Scientist: The site on this bacterial DUF3850 domain-containing protein mixes greasy side chains with charges, amides and backbone groups. How does a helical minibinder cover the greasy parts without stranding the polar ones?

The target is MIHELKIDEIYFEDILSNNKQFEIRYNDRNFKKDDKVILKEINSFKKFTGREIEVKIIYLTEFEQKEGYVVFGFKKL

Our 94-residue starting binder is SEALKIFFQVIAEFLEAALDAGLEKLSDDEVKAVFKTAKKNMLAKAKEEGLGKKVRENLAKFSDDMQDSYLEFKEEGEPEEMINNMKQLAAALS

In silico complex, binder last:
């Protein structure tokens, strides 16, 4: 499964530098391990900047998250 | 809950000891033994805290997925990147 998610430019930079390797998201998409996610950068005006990173979900859990939310870790592809 | 804290604590103690020897020298069996211990201690704590069976099963799968991911990073020669991932997650959940 391939998902597309928006990510703010400040967090996009953290992902590029390996300073952020997880996401906390409402699980409206039934995220699963091994799913691919295209993270699309948006700026402060919510416009796509054109930068994208493809990642693979390597683990996820609902534990201690708000109802309906998951935290998932990922690996850049 | 203290369950995930215990999991990451067991892993961190092992990794700290292994850094002096070089992470690449760990066998797959040594990694599996550490994750098995971390998983066992986490699930015992979760049960002690009264967490239900479905929650404990989800924690078990989570720990199994982390073990599998670590072994994959190790196979690719990048175990340090998975360690960094785990540290970031532990900080975010604490």
């Amino acid at each position: 499964m391939i998902h597309e998610l928006k990510i703010d430019e400040i967090y996009f930079e953290d992902i590029l530098s390996n300073n952020k390797q997880f996401e906390i998201r409402y699980n409206d998409r039934n995220f699963k391990k091994d799913d691919k996610v295209i993270l699309k950068e948006i700026n402060s005006f919510k416009k796509f900047t054109g930068r994208e990173i493809e990642v693979k979900i390597i683990y996820l859990t609902e534990f201690e998250q708000k109802e309906g939310y998951v935290v998932f870790g990922f690996k850049k592809l | 809950s203290e369950a995930l804290k215990i999991f990451f604590q067991v892993i961190a103690e092992f990794l700290e000891a292994a850094l002096d020897a070089g992470l690449e020298k760990l066998s797959d069996d040594e990694v599996k033994a550490v994750f098995k211990t971390a998983k066992k201690n986490m699930l015992a704590k979760a049960k002690e805290e009264g967490l239900g069976k479905k929650v404990r099963e989800n924690l078990a799968k989570f720990s199994d997925d982390m073990q599998d991911s670590y072994l994959e990073f190790k196979e690719e020669g990048e175990p340090e990147e998975m360690i960094n991932n785990m540290k970031q997650l532990a900080a975010a959940l604490s």

Colleague: It sets helices 3 and 4 against the target's strands and neighbouring loops, with helix 1 at one edge. All structures and binding effects here are computed, not measured. Each trial mutates the best binder so far, the template, and is compared with it.

Scientist: What does the first trial, D65W, do?

Colleague: It comes out behind in the prediction. Asp65, on binder helix 3, lies against the target's Lys33 and Tyr59. Tryptophan leaves no reliable pose, perhaps because its large ring fits poorly there.

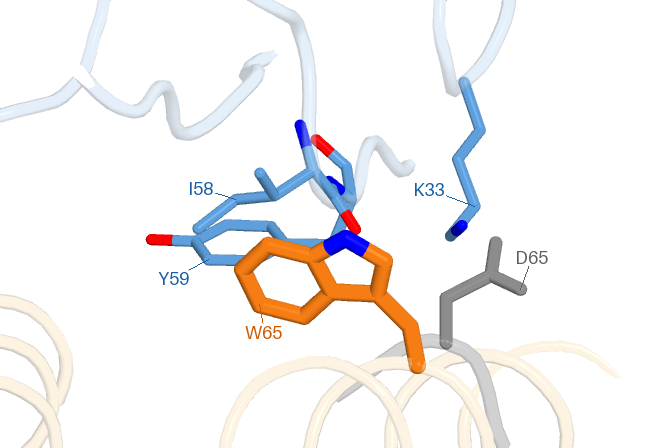
D65W overlaid on the earlier pose near target Lys33, Ile58 and Tyr59, with the old side chain gray, the new orange and target residues blue. Here and below, any dashes link polar atoms that lie close in one sampled model; a bond that most other predictions lack is treated as absent in the text.

Scientist: And F62L with A92G?

Colleague: The predicted effect is negative, and the placement becomes uncertain. Binder Phe62 rests on target Tyr59 and Thr61, while Ala92, on helix 4, meets target Phe22. Both mutations remove nonpolar surface, and glycine can loosen a helix, so either could be responsible.

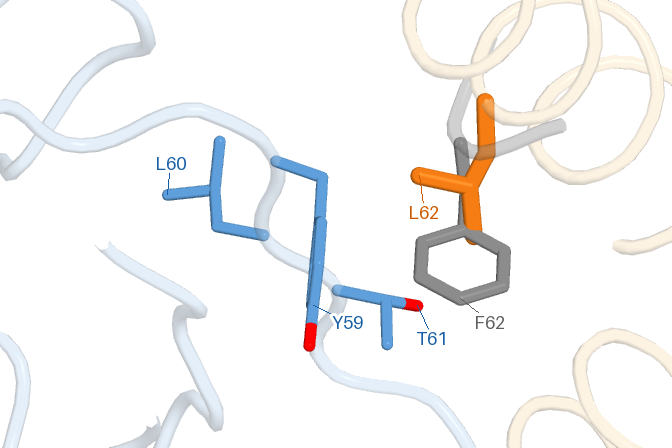
F62L overlaid on the earlier pose beside target Tyr59, Leu60 and Thr61.

Scientist: How about F8P with D65Q?

Colleague: That pair comes out ahead in the prediction and becomes the template. Binder Gln65 keeps aspartate's packing and adds a hydrogen bond to the backbone of target Leu60, plausibly because its amide reaches farther and can donate. On helix 1, Phe8 has no stable contact, whereas Pro8 touches the target's own Gln65. Binder Leu4 shifts there too, and Phe7 picks up target Phe63. The credit can't be divided.

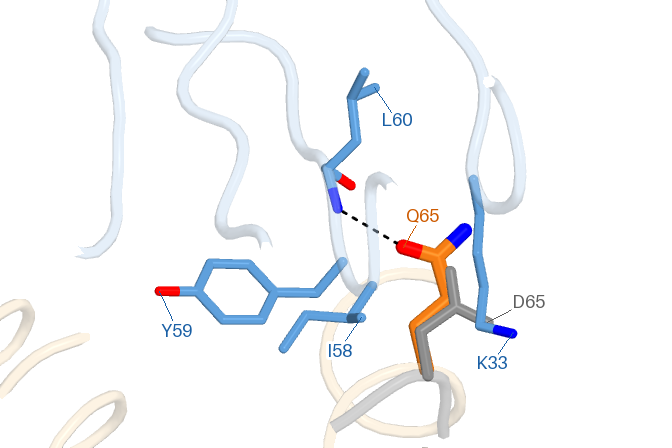
D65Q with target Lys33, Ile58, Tyr59 and Leu60.

Scientist: What happens with F7M and F73E?

Colleague: They fall far behind in the prediction. In the template, Phe7 lies across target Glu62, Phe63 and Glu64, and Phe73, on helix 3, covers target Ile58 and Lys75. Losing both rings may remove too much packing, but there is no dependable pose to inspect.

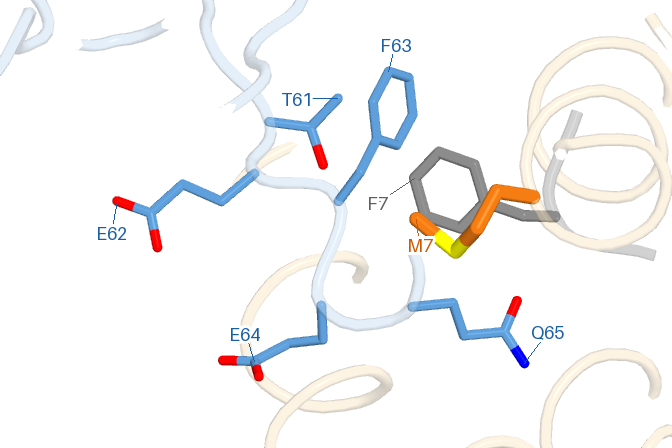
F7M beside the target stretch from Thr61 to Gln65.

Scientist: And F7M paired with Q88D?

Colleague: The predicted effect is strongly negative, with no settled pose. Gln88, on binder helix 4, hydrogen-bonds to the backbone of target Asn18, Lys20 and Gln21. Aspartate is shorter and cannot donate hydrogen bonds, a plausible cost, though Phe7 changes too.

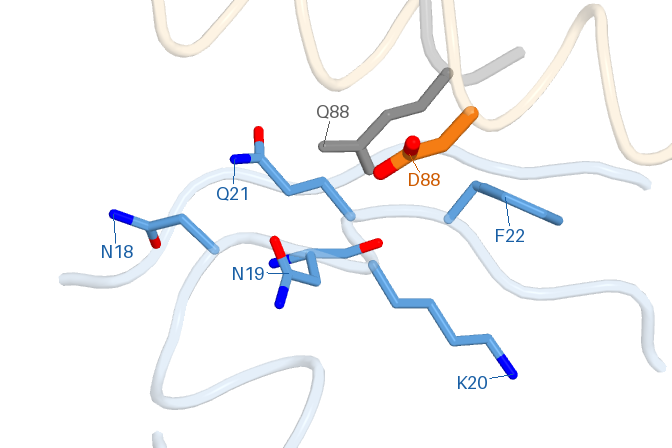
Q88D beside target residues Asn18 through Phe22.

Scientist: Next, L4F with S69L?

Colleague: This variant lands far behind in the prediction and has no clear placement. Binder Leu4 touches target Gln65, and Ser69, on helix 3, hydrogen-bonds to the backbone of target Ile58. Leucine's side chain cannot make that bond, and either larger residue might crowd the interface.

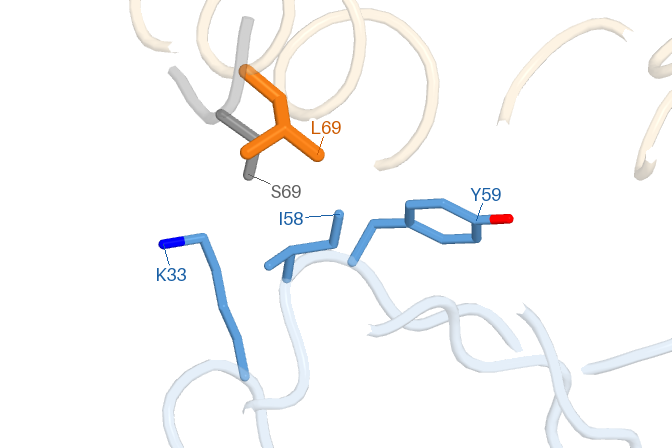
S69L near target Lys33, Ile58 and Tyr59.

Scientist: What about F73E with A92V?

Colleague: The predicted effect is large and negative. The binder gives up the ring over target Ile58 and Lys75 and puts a branched side chain where alanine meets target Phe22. Valine suits helices less well than alanine, but without a trustworthy pose the cause stays open.

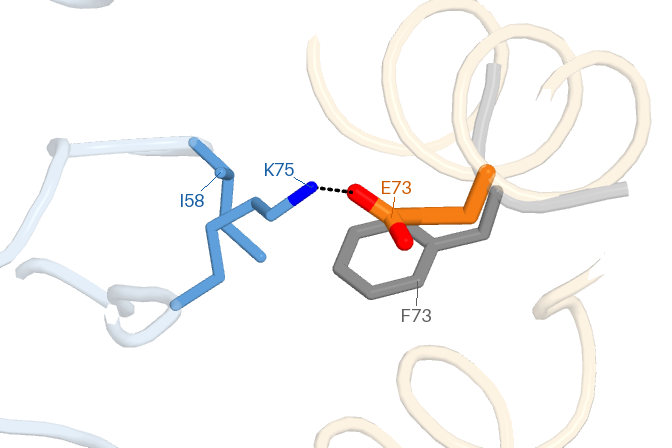
F73E with target Ile58 and Lys75.

Scientist: Then N85F and Q88T?

Colleague: In the prediction they come out well behind, with no convincing pose. Asn85, on binder helix 4, hydrogen-bonds to target Gln21, Tyr59 and the Phe74 backbone. Phenylalanine may be too bulky there, and threonine may not reach the loop that Gln88 holds.

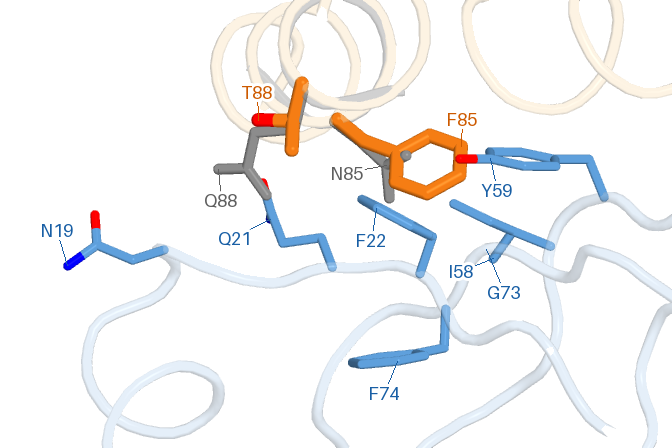
N85F and Q88T overlaid on the earlier pose near target Asn19, Gln21, Phe22, Tyr59 and Gly73.

Scientist: How do F73E, E81D and N85V fare together?

Colleague: The predicted effect is positive, and they enter the template. Binder Glu73 still packs on target Ile58 and Lys75 and adds a salt bridge to that lysine. On helix 4, Glu81 only grazes target Gln21 and Lys75, while Asp81 hydrogen-bonds to the first and leans on the second. Val85 trades asparagine's hydrogen bonds for packing on target Gln21 and Gly73, where the missing side chain presumably leaves room. F73E is also in two losing pairs, so its partners seem to matter.

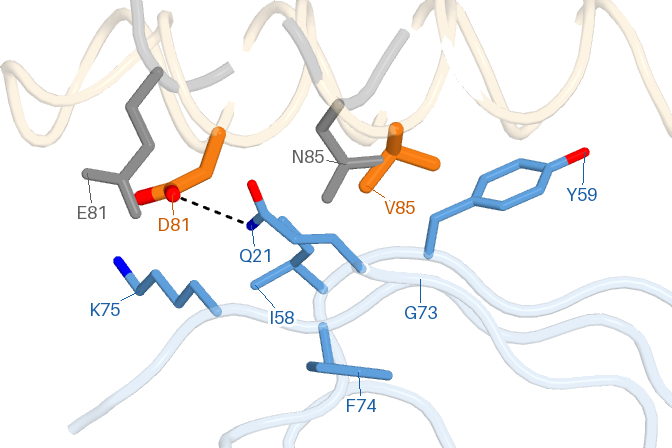
N85V and E81D with target Gln21, Ile58, Tyr59, Gly73, Phe74 and Lys75.

Scientist: What follows from E78K with V85L?

Colleague: A strongly negative predicted effect, with the pose unresolved. Glu78, in a binder loop, forms a salt bridge with target Lys75, which another lysine would be expected to repel. Leucine may also overfill valine's space over target Gly73.

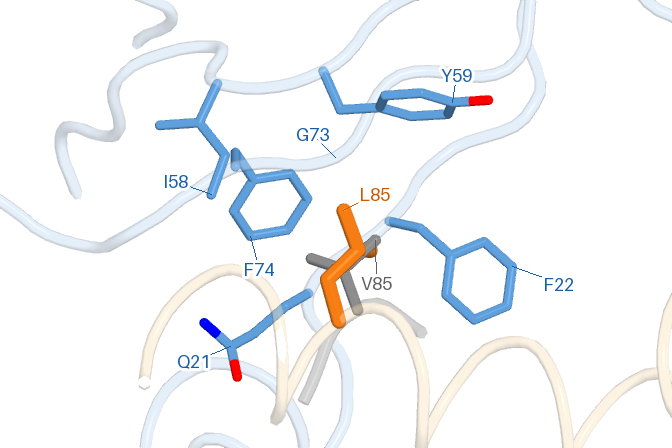
V85L near target Gln21, Phe22, Ile58, Tyr59, Gly73 and Phe74.

Scientist: And F62M alone?

Colleague: It comes out ahead in the prediction and is carried forward. Like phenylalanine, binder Met62 packs on target Thr61, and its backbone hydrogen-bonds to target Tyr59. Its flexibility might ease the fit, but the unchanged contacts don't explain the gain.

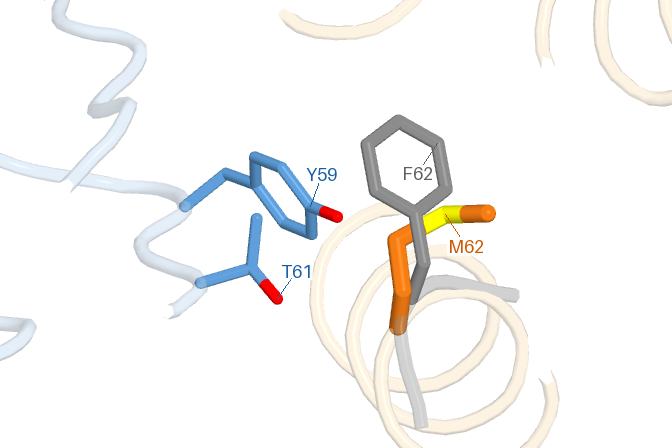
F62M with target Tyr59 and Thr61.

Scientist: What does F7M do by itself?

Colleague: The predicted effect is about neutral, so the template keeps Phe7. The ring touches target Phe63, and methionine touches target Gln65 instead. That points toward F73E and Q88D in the earlier F7M pairs, though the template has since changed.

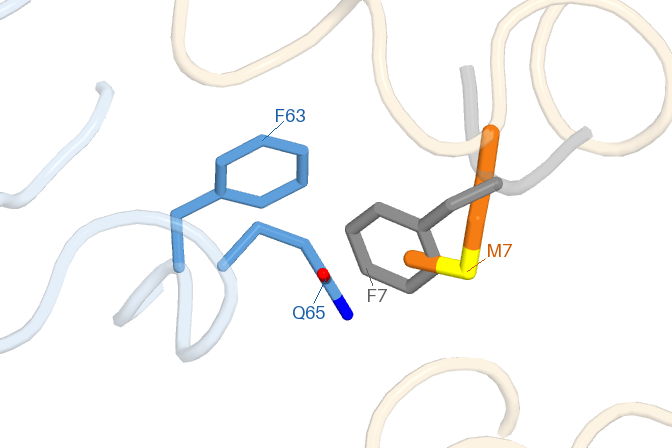
F7M with target Phe63 and Gln65.

Scientist: How about V55M, E73M and Q88E?

Colleague: The trio ends up far behind in the prediction. On binder helix 3, Met55 reaches target Glu64, where valine has no regular partner. Met73 keeps the packing but loses the salt bridge to target Lys75, as does binder Glu76. Glu88 retains a hydrogen bond to the backbone of target Gln21 but drops the one to Asn18. Those polar losses may outweigh the added packing.

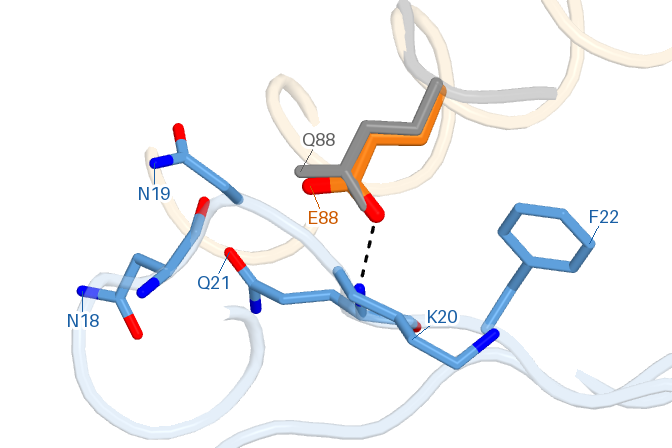
Q88E beside target residues Asn18 through Phe22.

Scientist: And E76Y with N84D?

Colleague: Their predicted effect is heavily negative. At the end of binder helix 3, Glu76 pairs with target Lys75, while tyrosine finds no lasting contact. On helix 4, Asn84 hydrogen-bonds to target Gln21, which aspartate only brushes. Binder Asp81 also loses its bond to Gln21 and gains a salt bridge to Lys75, apparently too little compensation.

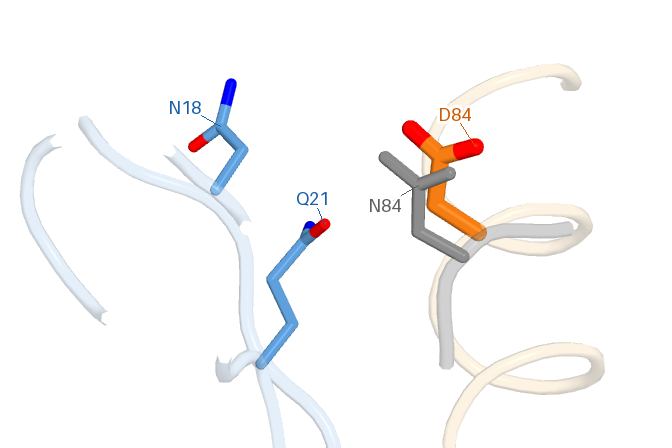
N84D with target Asn18 and Gln21.

Scientist: What about M66P?

Colleague: It drops far behind in the prediction, leaving no credible pose. Binder Met66 packs on target Tyr59 from within helix 3. Proline removes that long side chain and a backbone hydrogen-bond donor, so it probably harms both the contact and the helix.

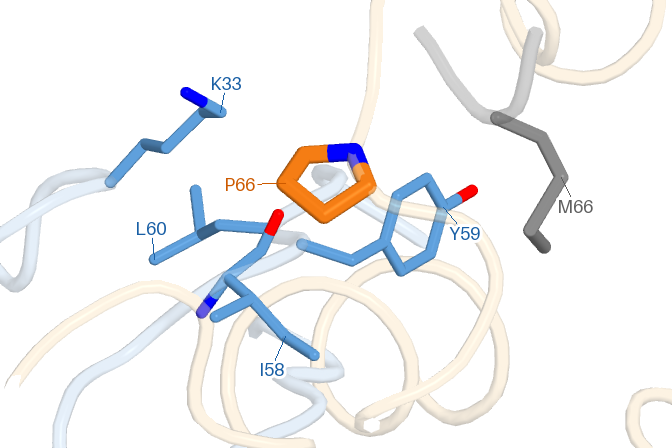
M66P overlaid on the earlier pose near target Lys33, Ile58, Tyr59 and Leu60.

Scientist: Next, I11D with E73R?

Colleague: The predicted effect is sharply negative. Ile11, on binder helix 1, packs on target Phe63, a contact aspartate doesn't sustain. Arg73 still touches target Ile58 but replaces a salt bridge with positive charge near target Lys56 and Lys75. Lost packing and repulsion could both contribute.

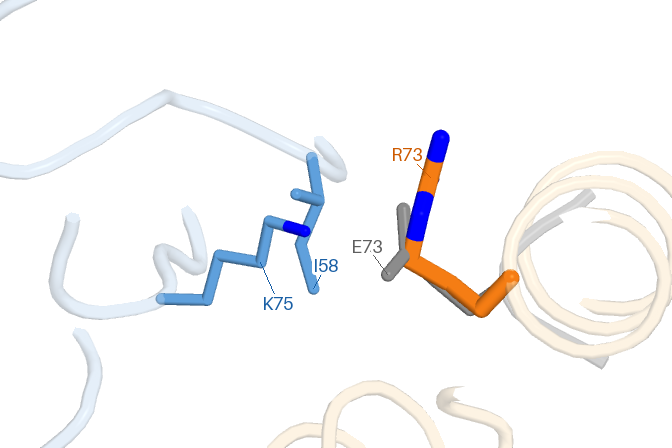
E73R with target Ile58 and Lys75.

Scientist: And N84H?

Colleague: That comes out behind in the prediction. Binder His84 keeps the hydrogen bond to target Gln21 and even adds packing there. Farther off, binder Gln65 stops packing on target Thr61, but the local contacts don't account for the loss.

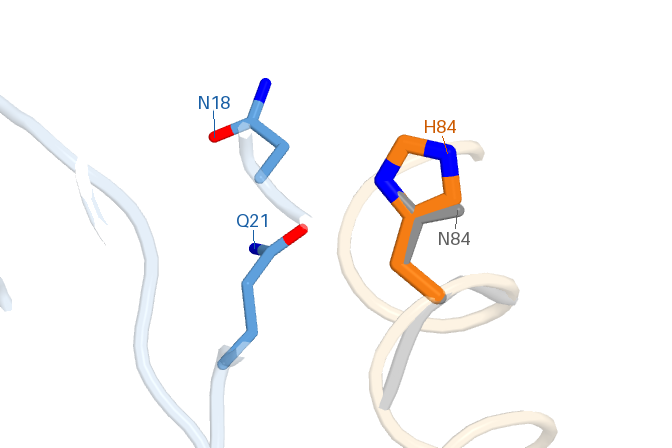
N84H with target Asn18 and Gln21.

Scientist: What do Q65H and M82R give?

Colleague: A large negative predicted effect and no well-defined pose. In this template, Gln65 packs on target Tyr59 and Thr61 and hydrogen-bonds to the latter, which a rigid histidine ring may not reproduce. Met82, on binder helix 4, covers target Ile58 and Tyr59, where arginine would risk burying a charge.

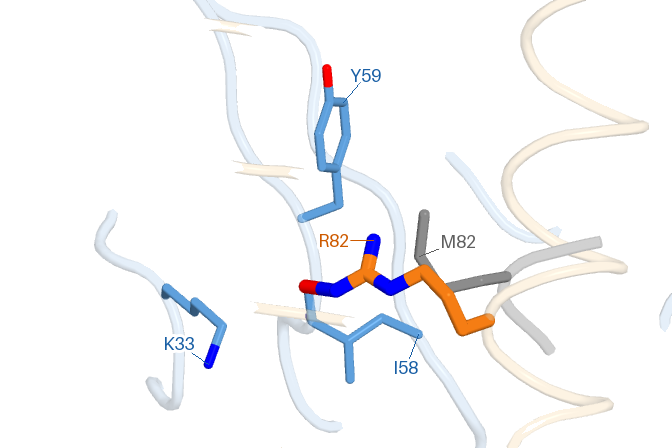
M82R near target Lys33, Ile58 and Tyr59.

Scientist: And N58G with K74L?

Colleague: They come out ahead in the prediction and join the template. Neither original residue, both on binder helix 3, has a persistent target contact. Gly58 just skims target Phe63, and Leu74 holds no contact. Elsewhere, binder Gln88 gains packing on target Gln21 and Leu89 on Tyr59, while binder Gln65 leaves target Thr61 and Phe7 leaves Phe63. The helices may settle differently, but the cause is unclear.

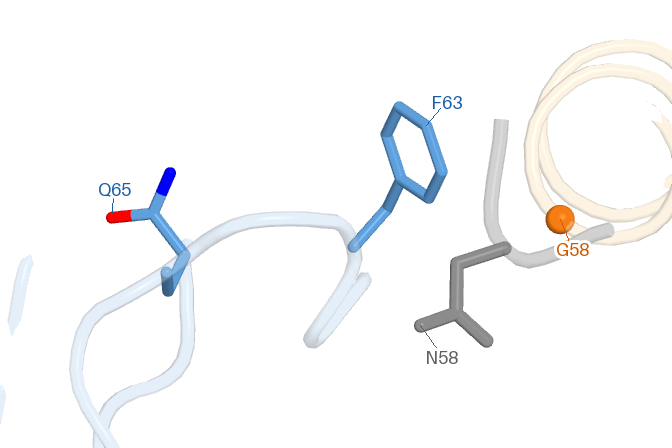
N58G with target Phe63 and Gln65.

Scientist: Which design is best overall?

Colleague: That last template, carrying F8P, N58G, F62M, D65Q, F73E, K74L, E81D and N85V. It comes out far ahead of the start in the prediction, with a confidently modelled interface.

Its sequence is SEALKIFPQVIAEFLEAALDAGLEKLSDDEVKAVFKTAKKNMLAKAKEEGLGKKVREGLAKMSDQMQDSYLEELEEGEPEDMINVMKQLAAALS

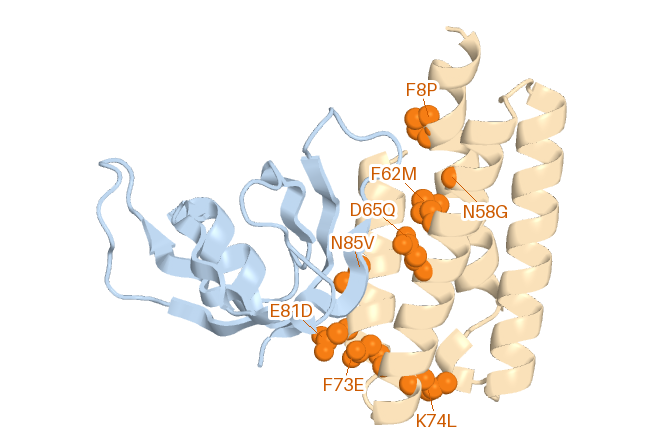
The final complex, with the target pale blue, the binder pale orange and side chains that differ from the start as orange spheres.

Scientist: So what does this target want from a binder?

Colleague: The predictions favor a nonpolar centre with polar partners around it. Binder Met66, Met82 and Leu89 cover the target's Ile58 and Tyr59 patch, Leu89 and Ala92 meet target Phe22, and Ile11 and Leu59 meet target Phe63. Compact Val85 sits over target Gly73, and methionine is preferred to phenylalanine at binder position 62.

Around that centre, they favor binder Glu73, Glu76 and Glu78 facing target Lys75, a small hydroxyl at Ser69 for the target's Ile58 backbone, and Asp81, Asn84 and Gln88 hydrogen-bonding to target Gln21, with Gln88 also reaching the Asn18 backbone.

They disfavor proline at binder position 66 and histidine at 84. With less certainty, since these mutations come in groups, they also argue against positive charge near target Lys75, charges on the nonpolar patches, larger side chains at binder positions 69 and 85, and replacing Gln88.